# Swapping side chains on a nanobody against a Luteolibacter YciI protein

The target is a YciI family protein from Luteolibacter.

Target sequence: MQFVLLIIHADPARWNSLTTDQRNEVHEACGVWHQELVDKGVAVHAVGLQAPDTTTVVRQKSGSVIVTDGPFSESKEVIGGFEIIDCASKEEAIAIAGRFPALDAGAVIEVRPTVTGPCKD

Starting nanobody, numbered sequentially rather than by an antibody scheme: DVQLQASGGGSVQAGGSLRLSCVASQNVDKFYYLGWYRQVPGSQRERVALIGFDSTNYAGSVEGRFTISRDNAKNSIYLQMNNLKPEDSAVYYCRASFLDSYWGQGTQVTVSS

Co-folded model of the target and the binder:
């Protein structure tokens, strides 16, 4: 079964309260966590995203395509990346997400199962 | 506030075995990962073995000879070292990761030819 683990930077104040050494340790530990998923054959794909100020929004308005800079939402909660995993159950996906070290440093994970096939079955 | 106590070092002939132990002051399953490192005088500390939740990783020079393991009931990790070589002589340190890096005191391993 495939799940998206959507990594959200939900608490920038918590992240900013850490020392440089603590931030480096969290990053190293996230690398170990990811490598465990690779070694177990659970990791399908992983992508980190650049800061929200690199975002471009594309939408339709009055029959025209409109392109604007900046994030779609002005939310303080920022998507930082995602991991796609293939594991036996949602319970396993939740357990994997629960071991993500950055949860202690202001991150949150949304665990969402994927649909089968393209946009619709 | 996390303390790690490493032990089990000693002197052994080449081809011999030793088992290192590291006891933590807290439950070892709270840590992101744990590991063993070693250092000879004048060199950088080198990673020997890591244990995460579901996996282990070894330096190429020790793979097939060393085994890292964990006993959560005893708040401990171990390094079983088999077929020891003179090149394995070093001070061995255990490490635990949780927001910070925590290090044990070293234990000396000496392998004579």
């Amino acid at each position: 079964m495939q799940f998206v683990l959507l990594i959200i930077h939900a608490d920038p104040a918590r992240w900013n309260s850490l020392t440089t050494d603590q931030r480096n340790e969290v990053h190293e530990a996230c690398g170990v966590w990811h490598q465990e998923l690779v070694d177990k054959g659970v990791a399908v794909h992983a992508v980190g995203l650049q800061a929200p100020d690199t975002t471009t929004v594309v939408r339709q308005k009055s029959g025209s395509v409109i392109v604007t800079d900046g994030p779609f939402s002005e939310s303080k909660e920022v998507i930082g990346g995602f991991e796609i995993i293939d594991c036996a159950s949602k319970e396993e996906a939740i357990a994997i997400a629960g071991r993500f070290p950055a949860l202690d440093a202001g991150a949150v994970i949304e665990v969402r199962p994927t649909v089968t096939g393209p946009c619709k079955d | 506030d996390v303390q790690l106590q490493a032990s089990g070092g000693g002197s052994v002939q080449a081809g011999g075995s030793l088992r290192l132990s590291c006891v933590a002051s807290q439950n070892v399953d709270k840590f992101y990962y744990l590991g063993w490192y070693r250092q000879v005088p004048g060199s950088q500390r080198e990673r020997v073995a890591l244990i995460g939740f579901d996996s282990t990783n070894y330096a190429g020079s020790v793979e097939g000879r060393f085994t890292i393991s964990r006993d959560n009931a005893k708040n401990s990790i171990y390094l079983q070292m088999n077929n020891l070589k003179p090149e394995d002589s070093a001070v061995y340190y255990c490490r635990a990761s949780f927001l910070d890096s925590y290090w044990g005191q070293g234990t000396q391993v000496t392998v004579s030819s």

Every structure and binding outcome here was predicted by a model, and none was measured in an assay.

## 1. Y33→F

Set against the parent sequence, the Y33→F variant was predicted to bind far worse. In the parent, Y33 of CDR1 hydrogen-bonded to target E28 and lay against helical residues E28, A29 and V32. Phenylalanine keeps the ring but lacks the hydroxyl, and the model could no longer place the nanobody with confidence. That hydrogen bond may have mattered in this particular sequence, so the tyrosine stayed.

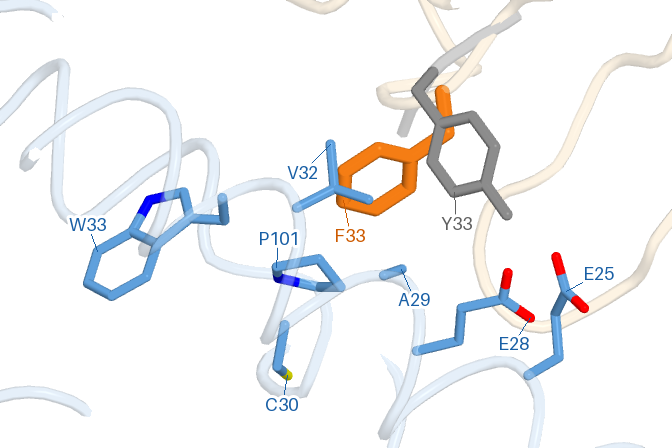
Y33→F laid onto the parent's pose near target E28, A29 and V32, with the old side chain gray, the new one orange and target residues blue. Here and below, any dashes link polar atoms that lie close in one sampled model; the description keeps to bonds found in a majority of the models.

## 2. L99→Y and D100→E

With L99→Y and D100→E, predicted binding fell far short of the parent's. In CDR3, L99 had rested against target D104, while D100 had packed against and hydrogen-bonded to target Q22. Both replacements are larger and may have crowded the loop, but no reliable pose emerged, and either swap could have been responsible. Neither was kept.

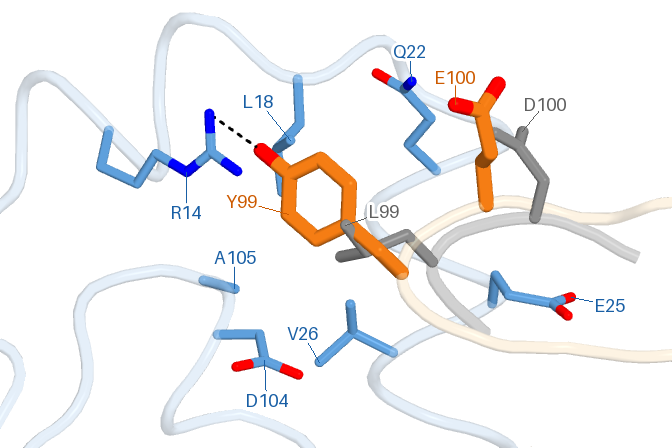
L99→Y and D100→E near target L18, Q22 and D104.

## 3. D54→W

For the D54→W variant, expected binding was much weaker than the parent's. D54 in CDR2 had sat against target K40, an acid beside a base. Tryptophan removed that charge complementarity and added a bulky ring, which this sequence perhaps could not compensate for. The model gave no trustworthy arrangement to check that against, and the swap was set aside.

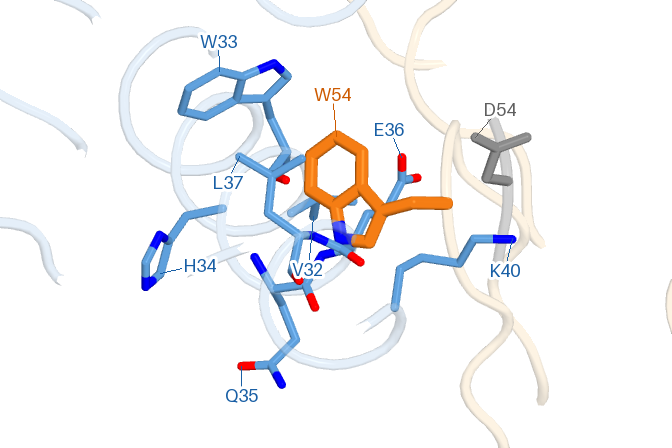
D54→W laid onto the parent's pose near target E36, L37 and K40.

## 4. S97→A

The S97→A variant bound less strongly than the parent in the prediction. S97 in CDR3 had hydrogen-bonded to target E25, and alanine has no hydroxyl to offer a carboxylate. The variant's pose was uncertain, but so small a change suggests that the serine's hydroxyl was useful. S97 stayed.

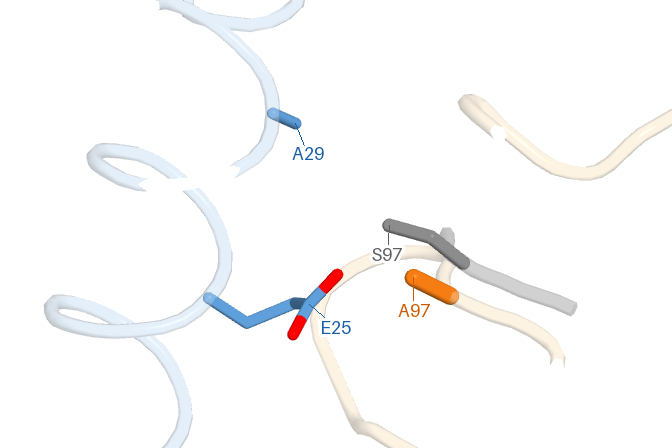
S97→A beside target E25 and A29.

## 5. Y32→W

Y32→W was predicted to enhance affinity over the parent. In CDR1, Y32 had packed against target A29, P101 and D104, with hydrogen bonds to D104 and the backbone of P101. Tryptophan gave up the backbone bond, kept the rest, and extended onto target E25 and V26.

The broader ring probably covered this partly nonpolar patch better, while its indole NH could still serve as a donor. Elsewhere, binder L99 stopped packing on target D104, and binder D100 on target Q22. This variant became the parent sequence.

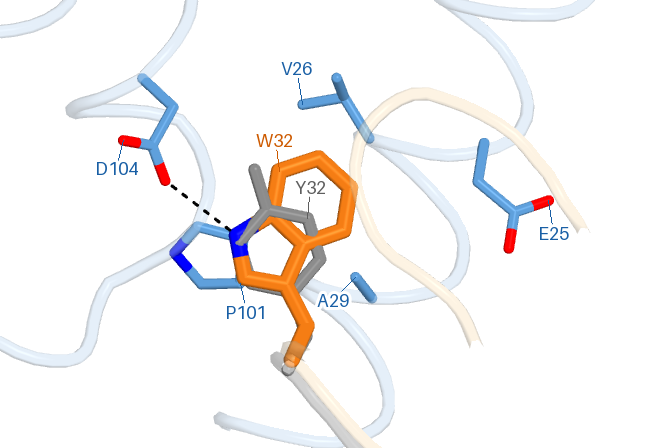
Y32→W among target E25, V26, A29, P101 and D104.

## 6. G52→D and D100→T

Compared with the new parent, the variant carrying G52→D and D100→T was computed to be a far poorer binder. G52 in CDR2 had only grazed target E36, and D100 now just brushed target Q22 and E25. Aspartate at 52 would add bulk and negative charge near a glutamate, a plausible source of trouble. With no dependable pose and threonine arriving too, the cause remained open. Both swaps were dropped.

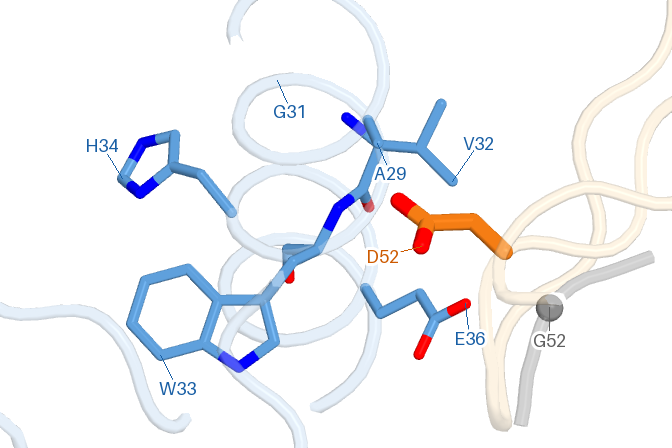
G52→D laid onto the parent's pose near target V32, W33 and E36.

## 7. S55→D and D100→N

The variant with S55→D and D100→N badly underperformed the parent in modelled binding. S55 in CDR2 had leaned on target E36, so an aspartate there might have been repelled. Asparagine at 100 removed a charge from a residue in only glancing contact with target Q22 and E25. The model settled on no clear complex, and the two effects could not be separated. The parent was unchanged.

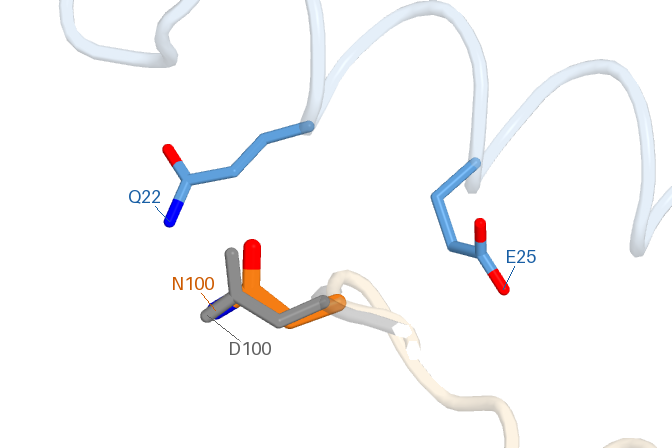
D100→N laid onto the parent's pose beside target Q22 and E25.

## 8. N57→D and S97→N

For N57→D with S97→N, expected binding was far below the parent's. N57 in CDR2 had sat at the fringe of target Q35 and D39, and S97 had held its hydrogen bond to target E25. The pair put an acid near another acid and replaced a compact hydroxyl with a longer amide. Either could have contributed, and the pose was too uncertain to tell. Neither swap went forward.

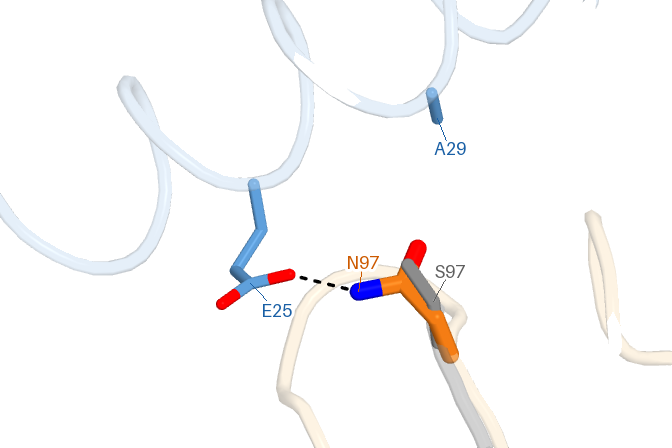
S97→N beside target E25 and A29.

## 9. Y33→W and S55→D

With Y33→W and S55→D, the modelled nanobody bound much less strongly than the parent. Tryptophan may have been too large for the place Y33 occupied against target E28, A29 and V32, and aspartate at 55 again came near target E36. No convincing pose resulted. S55→D had now appeared in two poor variants, though never alone, and this pair was discarded.

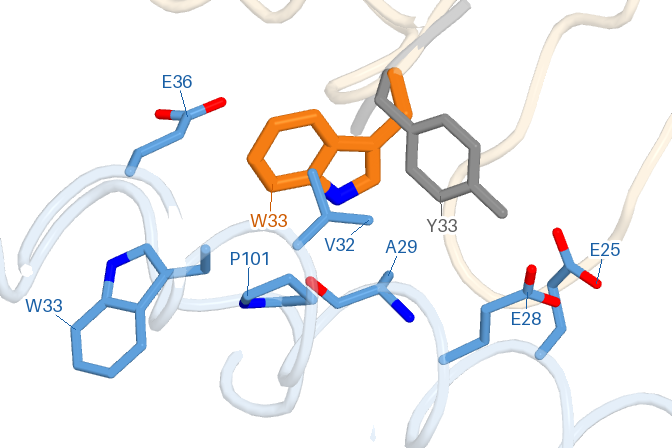
Y33→W laid onto the parent's pose near target E28, A29 and V32.

## 10. W32→L and R95→H

W32→L together with R95→H was predicted to reduce affinity sharply. Leucine is too small to match W32's spread from target E25 to D104, and its side chain cannot hydrogen-bond. In CDR3, R95 had formed salt bridges with target E25 and E28, which a shorter, mostly neutral histidine is ill suited to replace. The model could not dock the variant reliably, perhaps for both reasons. W32 and R95 stayed.

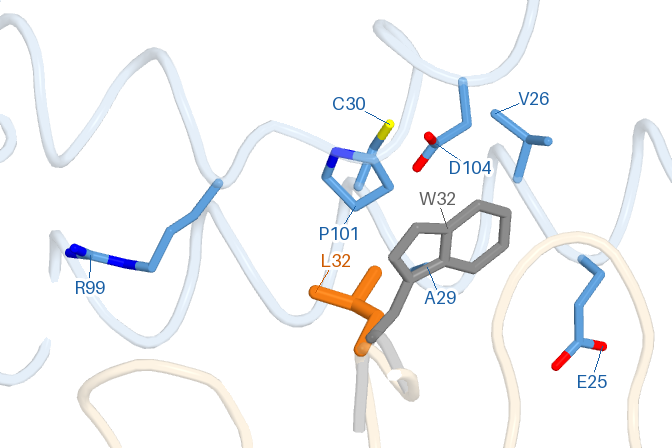
W32→L laid onto the parent's pose near target V26, A29, P101 and D104.

## 11. Y33→N and F98→L

Measured against the parent's prediction, the variant with Y33→N and F98→L was computed to bind far worse. Both swaps removed an aromatic ring, one lying along target E28, A29 and V32, the other reaching from CDR3 to target D104. Lost packing surface is a reasonable guess, though the variant had no well-defined pose and neither swap was isolated. Both rings were retained.

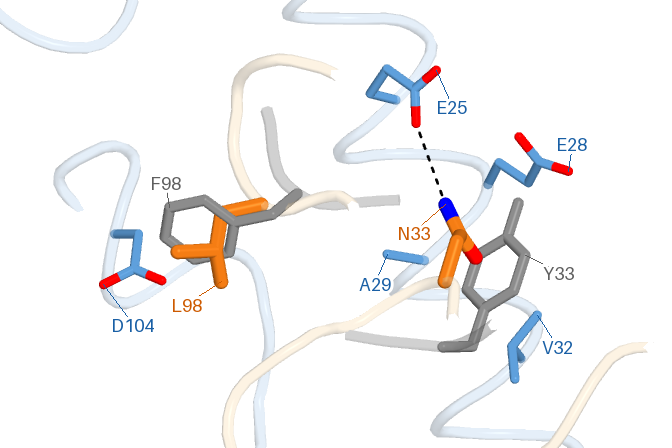
Y33→N and F98→L near target E28, A29, V32 and D104.

## 12. F53→Y

The F53→Y variant's predicted binding paralleled the parent's. With either ring, this CDR2 residue packed on target R99 and hydrogen-bonded to target E36 through its own backbone. The added hydroxyl found no new partner, which probably explains why little changed. F53 stayed.

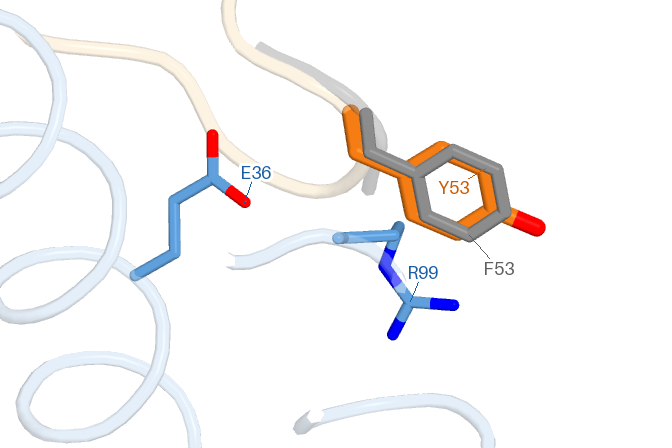
F53→Y beside target E36 and R99.

## 13. R95→P and L99→F

For R95→P with L99→F, expected binding was much weaker than the parent's. Proline removed the charge that had paired with target E25 and E28, and may also have distorted the base of CDR3. L99, which in this parent rested on L18 in a target loop, became bulkier. The complex could not be modelled with any certainty, leaving the lost salt bridges a likely but unproven cause. Both swaps were rejected.

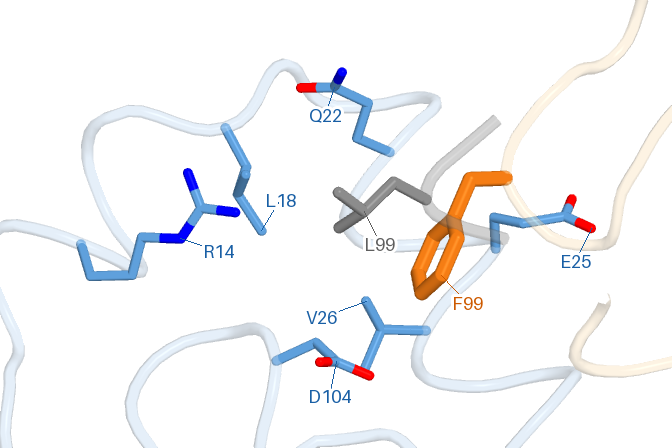
L99→F laid onto the parent's pose near target R14, L18 and Q22.

## 14. D54→W and N57→R

The variant with D54→W and N57→R bound far more strongly than the parent in the prediction. D54 had packed on target K40 and formed a salt bridge with it. W54 lost that bridge but nestled among target W33, E36, L37, K40, I96 and R99, and its backbone hydrogen-bonded to E36. The hydrophobic residues there, along with the long lysine and arginine stems, suit a large ring.

Where N57 had scarcely reached the target, R57 packed on Q35 and formed a salt bridge with D39. Binder S55 traded its packing on target E36 for a backbone hydrogen bond to it, and gained a hydrogen bond to target D39. Binder L50 met target V32, while Y33 stopped packing on target E28.

D54→W had fared badly alone in variant 3. R57, the W32 acquired since then, or both may have made the difference, so neither swap can take sole credit. The pair was carried into the parent sequence.

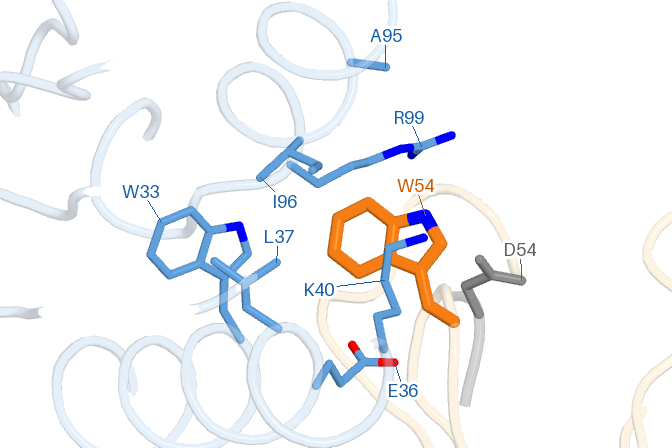
D54→W among target W33, E36, L37, K40, I96 and R99.

## 15. Y33→F and D100→N

Y33→F with D100→N was predicted to raise affinity above the parent's. F33 lost the hydrogen bond to target E28 but packed against that residue, as well as A29 and V32. N100 hydrogen-bonded to target Q22, as D100 had in this parent, while shedding a negative charge near an acidic helix.

Both swaps had appeared in poor variants earlier. Perhaps the reinforced CDR2 contacts made the tyrosine hydroxyl dispensable, but the contacts did not reveal which swap produced the gain. Both were kept.

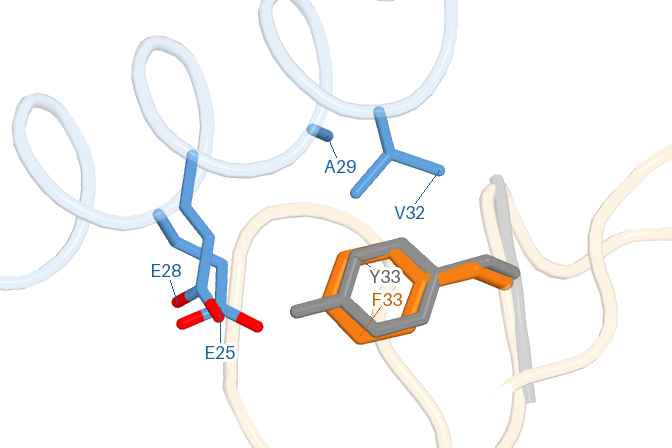
Y33→F against target E25, E28, A29 and V32.

## 16. G52→E and R95→Y

Set against this parent, the variant with G52→E and R95→Y had far inferior predicted binding. The nanobody adopted a different pose. Position 52 went from skimming target E36 to skimming target G48, and Y95 lay on target Q50 with the salt bridges to E25 and E28 gone. Adding an acid and removing a base probably both worked against the original, acidic site. Neither swap was kept.

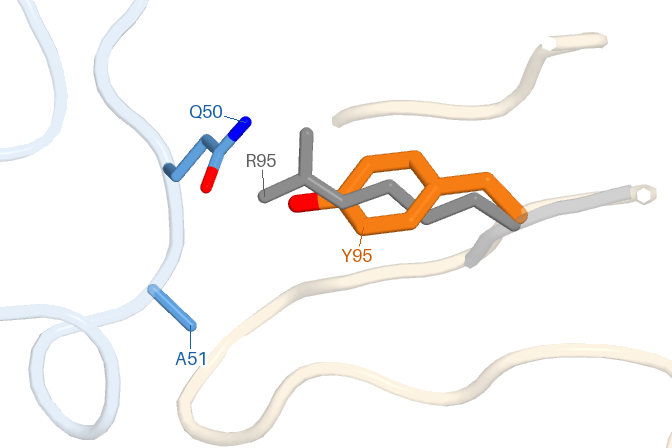
R95→Y near target Q50 and A51, with the old binder laid onto the new pose.

## The resulting design

Variant 15 was the best overall, carrying Y32→W, Y33→F, D54→W, N57→R and D100→N. It was predicted to bind far better than the starting nanobody, with a confidently modelled interface.

Final sequence: DVQLQASGGGSVQAGGSLRLSCVASQNVDKFWFLGWYRQVPGSQRERVALIGFWSTRYAGSVEGRFTISRDNAKNSIYLQMNNLKPEDSAVYYCRASFLNSYWGQGTQVTVSS

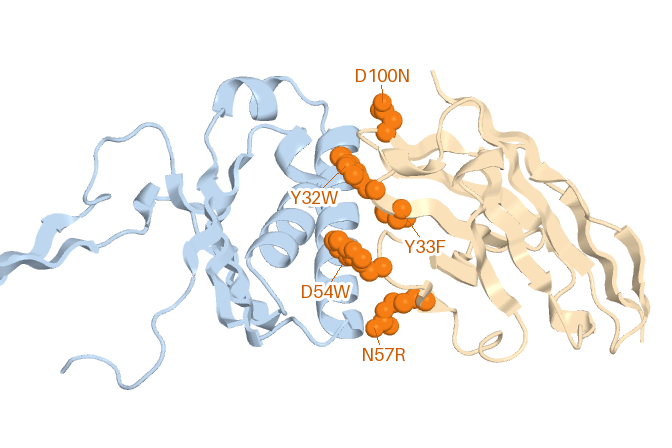
The final complex, with the target pale blue, the binder pale orange and the side chains that differ from the start as orange spheres.

## What this target wants

The predictions favored aromatic rings on the target's helical surface, with positive or neutral polar groups facing its acids. In CDR1, that meant tryptophan at 32, spanning target V26, A29 and P101 and hydrogen-bonding to D104, plus a ring at 33 over A29 and V32. Phenylalanine served at 33 only in the later sequence, alongside N100.

In CDR2, they favored W54 against target W33, L37 and I96, in combination with R57 reaching D39. Either phenylalanine or tyrosine suited position 53, and S55 supplied hydrogen bonds to target E36 and D39. In CDR3, the favored design held R95 between target E25 and E28, a serine at 97 for E25, F98 against D104 and an amide at 100 for Q22.

The predictions disfavored removing the hydroxyl of S97. Variants that replaced R95, shrank the rings at 32, 33 or 98, enlarged L99, or put acids at 52, 55 or 57 also fared poorly, though each carried a second swap. Context mattered too: a swap predicted to hurt in one sequence could belong to a better design once other positions had changed.